# Designing a nanobody against a gammaproteobacterial AAA family ATPase

The target is an AAA family ATPase from Gammaproteobacteria; the sequence may be one domain of it. The binder is a nanobody, numbered sequentially along the chain shown.

Target: MKTAFLTVLFNDVWYMMDSEMACKRRYTDLTMIIRPDFRELPLYDFILEFKYLKLTEVKLSGAEVKKLSLKKLKALEPVKEKLAEAKQQLLDYQTCLEEECHEVLKLQLISVVAVGFDRVVWQKVLKQ

Starting design: QVQLQESGGGLEQAGDSLRLSCAASGLTGGLQVTGWFRQAPGKEREFVAYIFWDDGSTYYTNSVKGRFTISRDNAKNTVYLQMNSLKPEDTAVYYCARLVIYFSPRGVRAEDYWGQGTQVTVSS

Here is the predicted structure of the unmutated complex.
């Protein structure tokens, strides 16, 4: 399942996917560096942490999940828990990278949770 | 299907102001970042500013900080670049660009969309 999140390239937008990117002993489940075609531009790299929930874990059918508003989907307790797990892993990874580089990095961290094969939610992780 | 259209360019005097608009059609969902880029004759295209659609956070290149402001209007699906205290060095074709990161349970894809450009000319 996690491999299915790794790479789908469409319309020639280029970025690197790295499912094993490490910082010492810390690993993300899936890391994706997304860059527009303009390599000279001071755009931030995006780092994503993907989590997966089975429909049984949310106790809903695929049809029920498809009908939920995004707000209600994000309010499901298993979804909130996975978003929080992803957030903490991303923050730990950012801290590790900044210690390795001895710099504050301009990164955009994105938590992503798939619910079955029916829905996905995401949110930006705030730097604190 | 996604189209971006810039407008608002023109001829201005140094010290004047101008507002550019970038209207989008056909775009929904995803994480969206809209930016302005510019290209002066004989020079490479350079980044000016961008804004995240979800939270409104903004970033600027150093040469425009304090003079240019990027903003958004969600209802019109439009991004603006307010250009104050214009300088001759701001003369360029200004391009609107939008990066969209689409999330699905099956994967992620990122797509760039570009407008055709609008000329800004600043005389001394």
């Amino acid at each position: 399942m996690k491999t299915a999140f790794l790479t789908v390239l469409f319309n020639d937008v280029w970025y690197m996917m790295d499912s094993e990117m490490a910082c010492k002993r810390r690993y993300t489940d899936l890391t994706m560096i997304i860059r527009p075609d303009f390599r000279e531009l001071p755009l931030y790299d995006f780092i994503l942490e993907f989590k997966y929930l089975k429909l049984t874990e949310v106790k809903l059918s695929g049809a029920e999940v498809k009908k939920l508003s995004l707000k209600k989907l994000k309010a499901l307790e298993p979804v909130k828990e996975k978003l929080a797990e992803a957030k903490q892993q991303l923050l730990d990874y950012q801290t590790c990278l900044e210690e390795e580089c001895h710099e504050v990095l301009k990164l955009q961290l994105i938590s992503v949770v798939a619910v079955g094969f029916d829905r996905v939610v995401w949110q930006k992780v705030l730097k604190q | 299907q996604v189209q971006l259209q810039e407008s608002g360019g023109g001829l201005e005097q140094a010290g004047d102001s101008l507002r550019l608009s970038c209207a989008a059609s056909g775009l929904t969902g995803g994480l969206q970042v809209t930016g302005w880029f510019r290209q002066a004759p004989g020079k490479e295209r350079e980044f000016v500013a961008y804004i995240f659609w979800d939270d409104g956070s903004t970033y600027y290149t150093n040469s425009v900080k304090g003079r240019f402001t990027i903003s958004r209007d969600n209802a019109k699906n439009t991004v603006y670049l307010q250009m104050n205290s214009l300088k001759p060095e701001d003369t360029a074709v200004y391009y609107c660009a939008r990066l969209v990161i689409y999330f699905s349970p099956r994967g992620v894809r990122a797509e760039d969309y570009w407008g055709q450009g609008t000329q800004v000319t600043v005389s001394s």

Every structure here is modelled and every effect on binding is computed, so read each outcome as a prediction, not a measurement.

## 1. F52E/P105V

This variant changes CDR2 and CDR3 of the starting design, and it ranks worse. In the starting design, binder F52 lies against target F46, Q108 and K124, while binder P105 sits against F117, R119 and V120. The model does not place the new side chains reliably, so only the lost contacts can be read. A likely cost is putting a charge where F52's ring met F46, even with K124 nearby. The starting design remains the current lead.

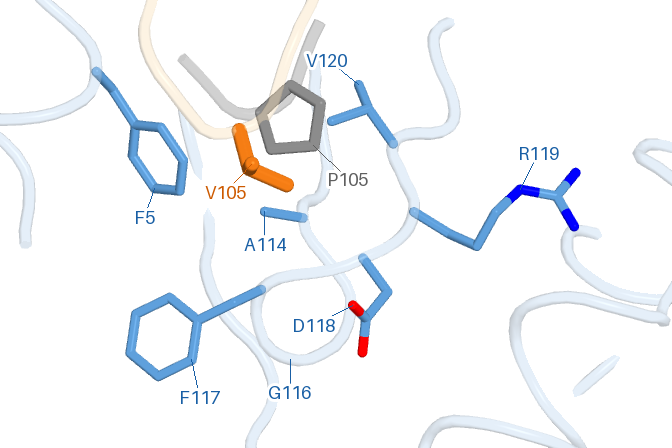
Close-up of P105V, with the old side chain gray, the new one orange and the target's residues blue, including F117, R119 and V120. These views use one predicted model apiece and draw its polar contacts as dashes; the text goes by what most predictions agree on, which may be fewer bonds.

## 2. G29D/L99F/S104D

Made from the same lead, this variant comes out behind in the prediction. Binder G29, in CDR1, has no lasting contact with the target. In CDR3, L99 packs against target F46 and S104 only grazes V120. The modelled positions of the replacements are too uncertain to interpret. L99F stays nonpolar, so the more plausible burden is S104D, which brings a negative charge towards a nonpolar valine. The lead is unchanged.

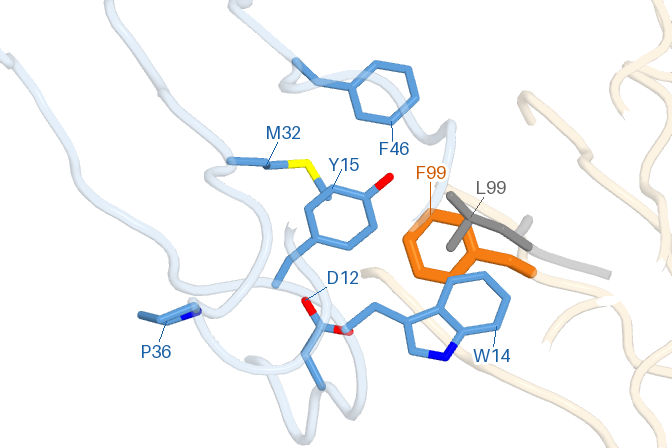
Close-up of L99F, with target residues W14, Y15, M32 and F46 among those drawn.

## 3. F52Y/D54T/I101H

These changes to the starting design are together predicted to be deleterious. F52 and I101 both contact target F46 in the lead, and D54 lightly touches W122 and K124. F52Y keeps an aromatic ring, D54T removes a negative charge, and I101H swaps a nonpolar side chain for a polar one. Where these new side chains settle is unclear. The loss of nonpolar character at 101 is one plausible reason for the result, but the changes were not separated. The starting design still leads.

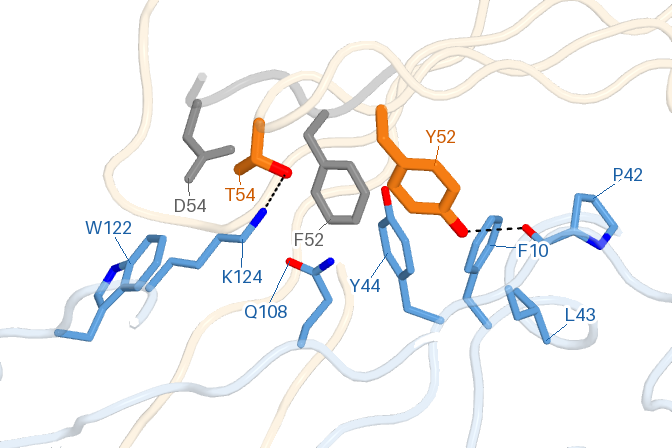
Close-up of F52Y and D54T, with target residues Y44, Q108, W122 and K124 among those drawn.

## 4. G30H/Y59K/S104D

This variant ranks worse than the current lead. Binder Y59, in CDR2, stacks against target Y44 and hydrogen-bonds to Q108; G30 and S104 make only light contact, with W122 and V120 respectively. No dependable arrangement emerges for the replacements. Lysine cannot supply the aromatic surface that Y59 offers Y44, which probably contributes to the loss. None of the changes is carried forward.

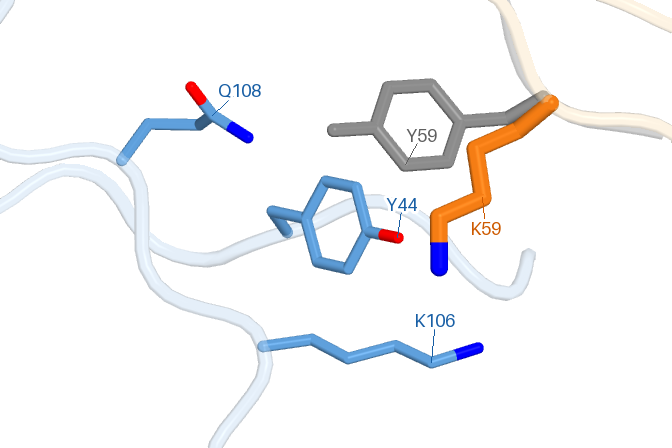
Close-up of Y59K laid onto the earlier design's pose, with target residues Y44, K106 and Q108.

## 5. S57R/I101R/R109D

The prediction puts this variant far behind the starting design. Binder S57 lightly touches target K124, I101 packs against F46, and R109 lies against F10. The variant's own contacts cannot be trusted. Still, S57R adds positive charge near a lysine and I101R sets it against a phenylalanine, so poorly matched charge is a reasonable inference. R109D also reverses a charge, and its share is unknown. The lead stays as it was.

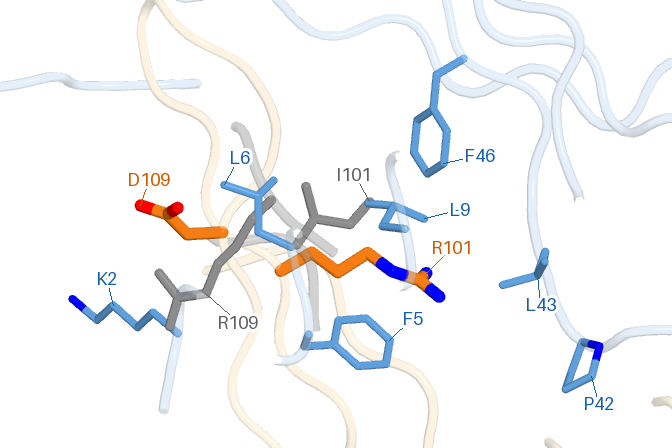
Close-up of I101R and R109D, with target residues L6, L9, L43 and F46 among those drawn.

## 6. L31F/T34D/F52S

This combination, again built on the starting design, ranks worse. L31 packs against target I110 and W122, and F52 reaches F46, Q108 and K124; T34 has no stable target contact. L31F preserves nonpolar character, whereas F52S replaces a large ring with a small polar side chain. The new placements are not well determined, but lost aromatic surface at 52 is a plausible cost. The starting design remains in front.

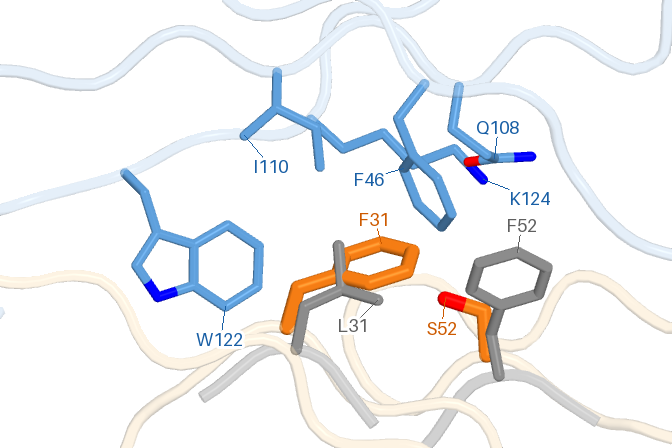
Close-up of L31F and F52S, with target residues F46, Q108, I110, W122 and K124.

## 7. D55Q/Y59I/L99I

This variant is predicted to be strongly deleterious. In the lead, binder D55 forms a salt bridge with target K124, Y59 contacts Y44 and Q108, and L99 packs against F46. D55Q keeps a polar side chain but removes the charge, so the salt bridge cannot persist. That is a likely part of the large loss, though Y59I also gives up an aromatic ring. The model leaves the new contacts unresolved, and the lead does not change.

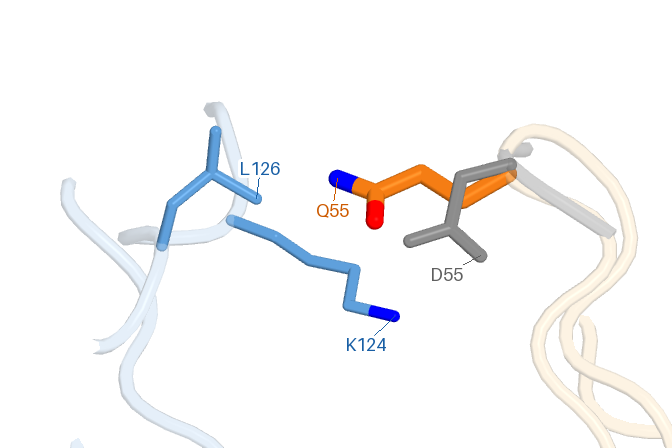
Close-up of D55Q laid onto the earlier design's pose, with target residues K124 and L126.

## 8. L31F/F52S/D112L

Here L31F and F52S return on the starting design, now with D112L, and the variant comes out behind. Binder D112 sits near target D37, a pairing of like charges. Removing that charge might be expected to help, yet the combination still ranks worse. The modelled interface is too uncertain to show why; losing F52's aromatic surface beside F46 remains a plausible explanation. The starting design is kept.

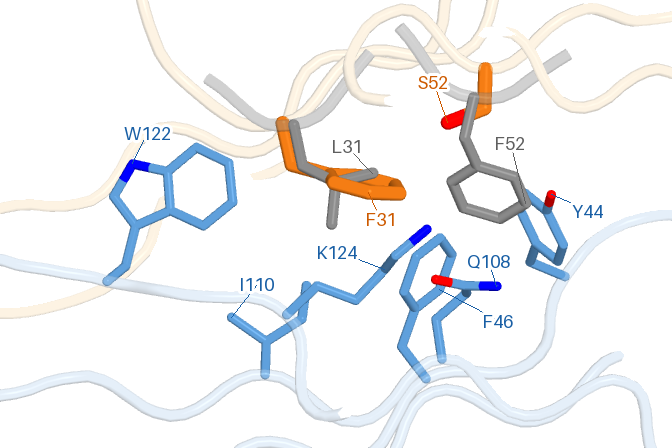
Close-up of L31F and F52S, with target residues F46, I110, W122 and K124 among those drawn.

## 9. F52N/R106K/D112I

Compared with the current lead, this variant ranks worse. F52N puts a small polar side chain where F52 met target F46, Q108 and K124. R106K retains positive charge at a position that only brushes V8 and F117, and D112I removes the negative charge near D37. The replacements have no reliable modelled contacts. The drop again fits lost aromatic surface at 52, without proving it. Nothing is carried forward.

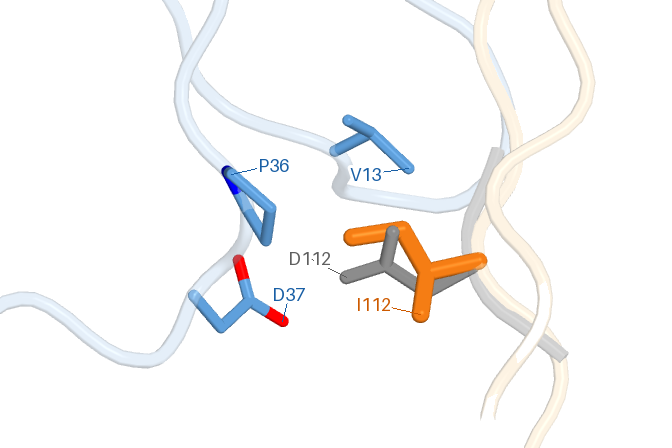
Close-up of D112I laid onto the earlier design's pose, with target residues V13, P36 and D37.

## 10. L31Y/D55W

This pair of changes to the starting design ranks far worse. Binder L31 packs against target I110 and W122, while D55 is the salt-bridge partner of K124. Tyrosine can still offer a broad surface at 31, but tryptophan at 55 has no charge to pair with the lysine. That loss is the likelier problem, although no variant isolates it and the new pose is not dependable. The lead stands.

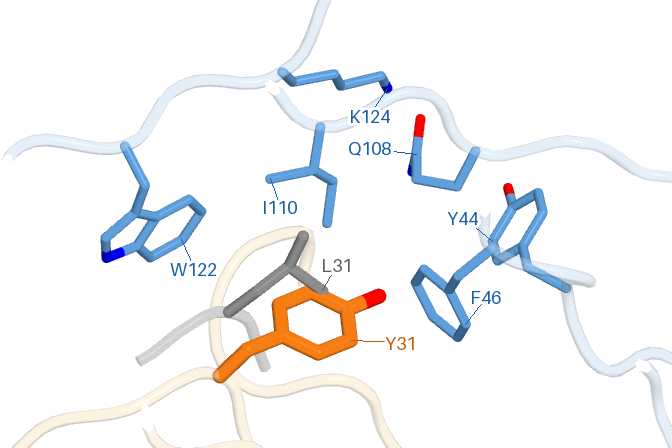
Close-up of L31Y, with target residues F46, Q108, I110, W122 and K124 among those drawn.

## 11. G30S/V108I/E111F

This variant is predicted to be deleterious against the starting design. Binder G30 barely meets target W122, V108 packs against M32, L48 and F50, and E111 has no settled target contact. V108I is a modest change from one nonpolar side chain to a larger one. With no trustworthy placement for the new residues, the contacts do not explain the result. The starting design stays the current lead.

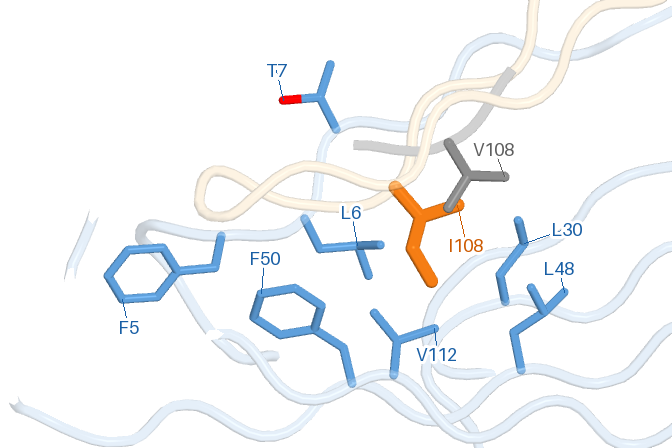
Close-up of V108I, with target residues L30, L48, F50 and V112 among those drawn.

## 12. G29D/L31Y/V108A

This variant comes out ahead in the prediction and becomes the current lead, carrying all its changes forward. The binder's pose shifts. Y31 keeps L31's contacts with target I110 and W122 and adds F46; D29 packs against L70, and its backbone hydrogen-bonds to W122. A108 touches V8, M32 and L48 only lightly, giving up much of V108's packing. Elsewhere, Y50 moves from Y44 to P42, P105 gains A114, and F52 loses F46. Tyrosine's larger aromatic surface plausibly helps, here with D55 retained, but the changes arrived together.

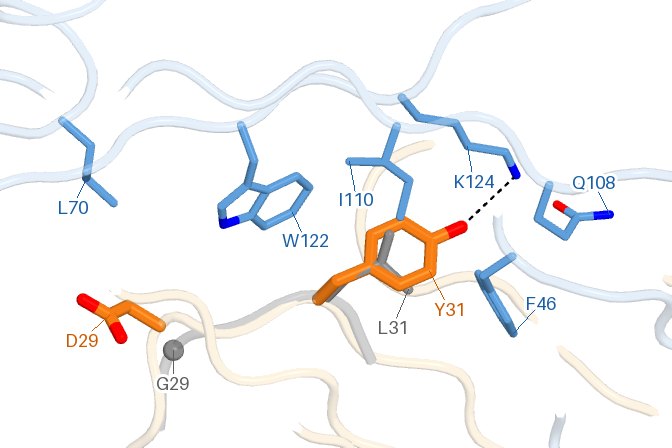
Close-up of L31Y and G29D, with target residues F46, L70, I110 and W122 among those drawn.

## 13. F52E/Y59W

Built on the new lead, this variant ranks better and replaces it, so both changes are kept. In the shifted pose, neither F52 nor Y59 had a steady target contact. Now E52 forms a salt bridge with target K124, and W59 packs against P42 and Y44, although Y31 loses its packing on I110. Opposite charges at 52 and K124 offer a plausible reason for the gain. Unlike in the first variant, F52E no longer sacrifices contact with F46.

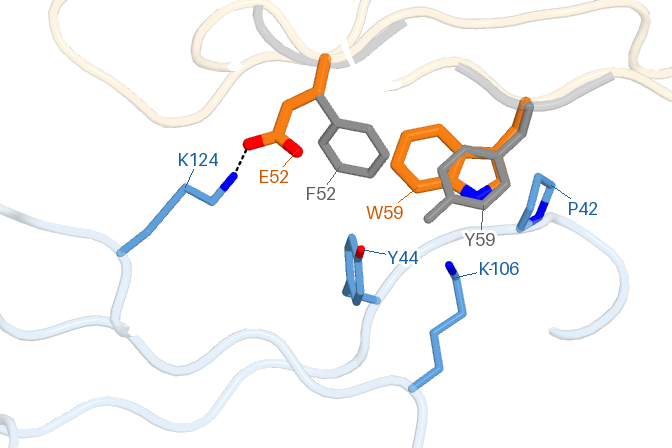
Close-up of Y59W and F52E with the old binder laid onto the new pose, and target residues P42, Y44, K106 and K124.

## 14. V33I/A110P/D112I

These changes are predicted to be beneficial; all are carried into the current lead. I33 packs against target Y44, where V33 only skimmed L43. P110 contacts Y15, M17 and M32, while A110's packing on W14 and backbone hydrogen bond to D12 disappear. I112 retains packing on W14 but loses D112's hydrogen bond. The pose shifts again: Y31 regains I110 and hydrogen-bonds to Q108, and F37 reaches W14, while L99 loses W14 and L43 and I101 loses Y15. Better nonpolar matching may outweigh the losses, but no single change can be credited.

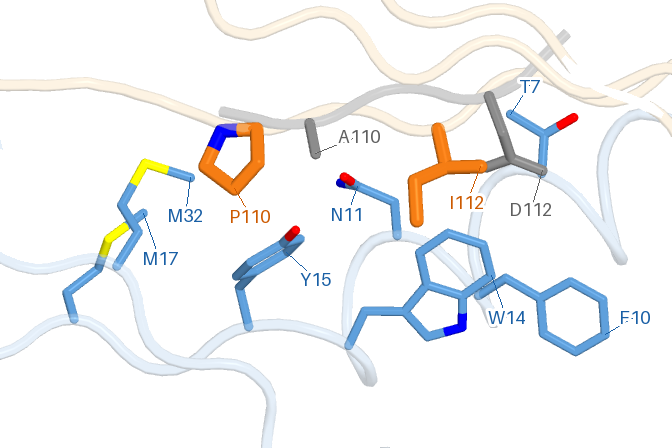
Close-up of A110P and D112I, with target residues W14, Y15, M17 and M32 among those drawn.

## 15. E52D/W59Y

Against the current lead, this variant ranks worse. D52 preserves the salt bridge with target K124, but loses E52's hydrogen bonds to Y44 and Q108 and its packing on Y44. Y59 still packs against P42, as W59 did. D54 gains W122, yet Y31 loses its Q108 hydrogen bond and I110 packing, and I33 leaves Y44. Aspartate's shorter side chain plausibly explains the lost contacts at 52. E52 and W59 stay in the lead.

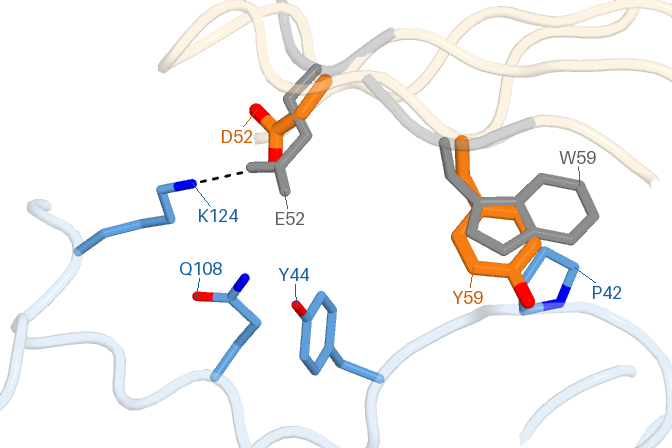
Close-up of E52D and W59Y, with target residues P42, Y44, Q108 and K124.

## 16. G30S/E111P

This variant ranks far worse than the current lead. S30 makes the same light contact with target W122 as G30, while P111 loses E111's faint touch on N11. The pose shifts, costing Y31's hydrogen bond to Q108, Y50's to K106, and F47's packing on L43. D54 gains W122 and F103 gains F50. Lost polar contacts may contribute, but the contacts alone do not account for so large a drop. The lead is retained.

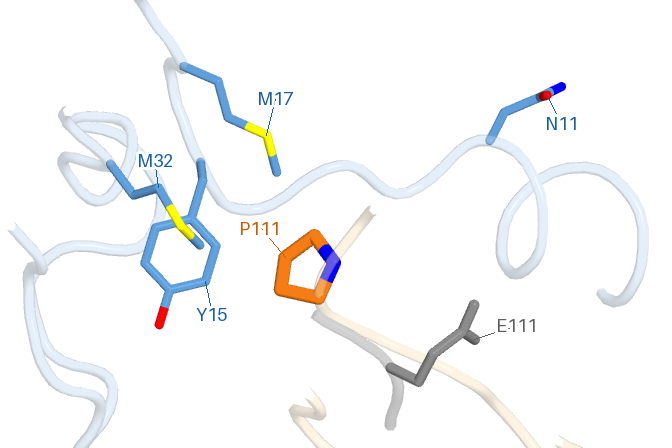
Close-up of E111P, with target residues N11, Y15, M17 and M32.

## The overall best

The best design is variant 14, predicted to rank far better than the starting design. It combines G29D, L31Y, V33I, F52E, Y59W, V108A, A110P and D112I.

Final design: QVQLQESGGGLEQAGDSLRLSCAASGLTDGYQITGWFRQAPGKEREFVAYIEWDDGSTWYTNSVKGRFTISRDNAKNTVYLQMNSLKPEDTAVYYCARLVIYFSPRGARPEIYWGQGTQVTVSS

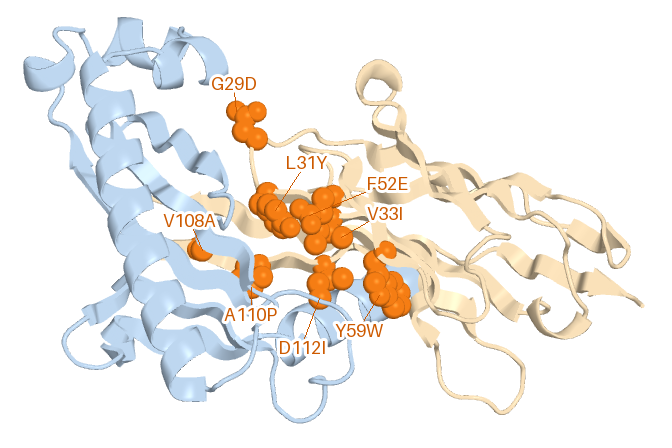
The whole final complex, with the target pale blue, the binder pale orange and the side chains that differ from the start shown as orange spheres.

## What this target wants from a binder

The predictions favor negative charge facing target K124. In the final model, E52, D54 and D55 all form salt bridges with it. Keep D55: both variants that removed its charge ranked far worse, though other changes accompanied them. At 52, glutamate suits the final pose better than aspartate appears to, but it failed in the original pose. Position and pose must be judged together.

Nonpolar and aromatic side chains suit the surface around F46, I110 and W122. Y31 serves it well in the final model, also hydrogen-bonding to Q108, while F103 covers L48, I110, V112 and W122. Keep I101 nonpolar against M32 and F46; histidine and arginine there both appeared in losing combinations. P105 fits beside A114 and V120.

Around P42, L43 and Y44, favor W59, I33 and Y50, whose side chain also hydrogen-bonds to K106 and the backbone of P42. Near W14, Y15, M17 and M32, P110 and I112 provide nonpolar contact. I112 did not help in the original pose, so its value may depend on the later arrangement.

Avoid adding positive charge near K124 or charge against the nonpolar patches. Treat 30 and 111 cautiously: changes there appeared only in losing combinations, for reasons the contacts leave unclear.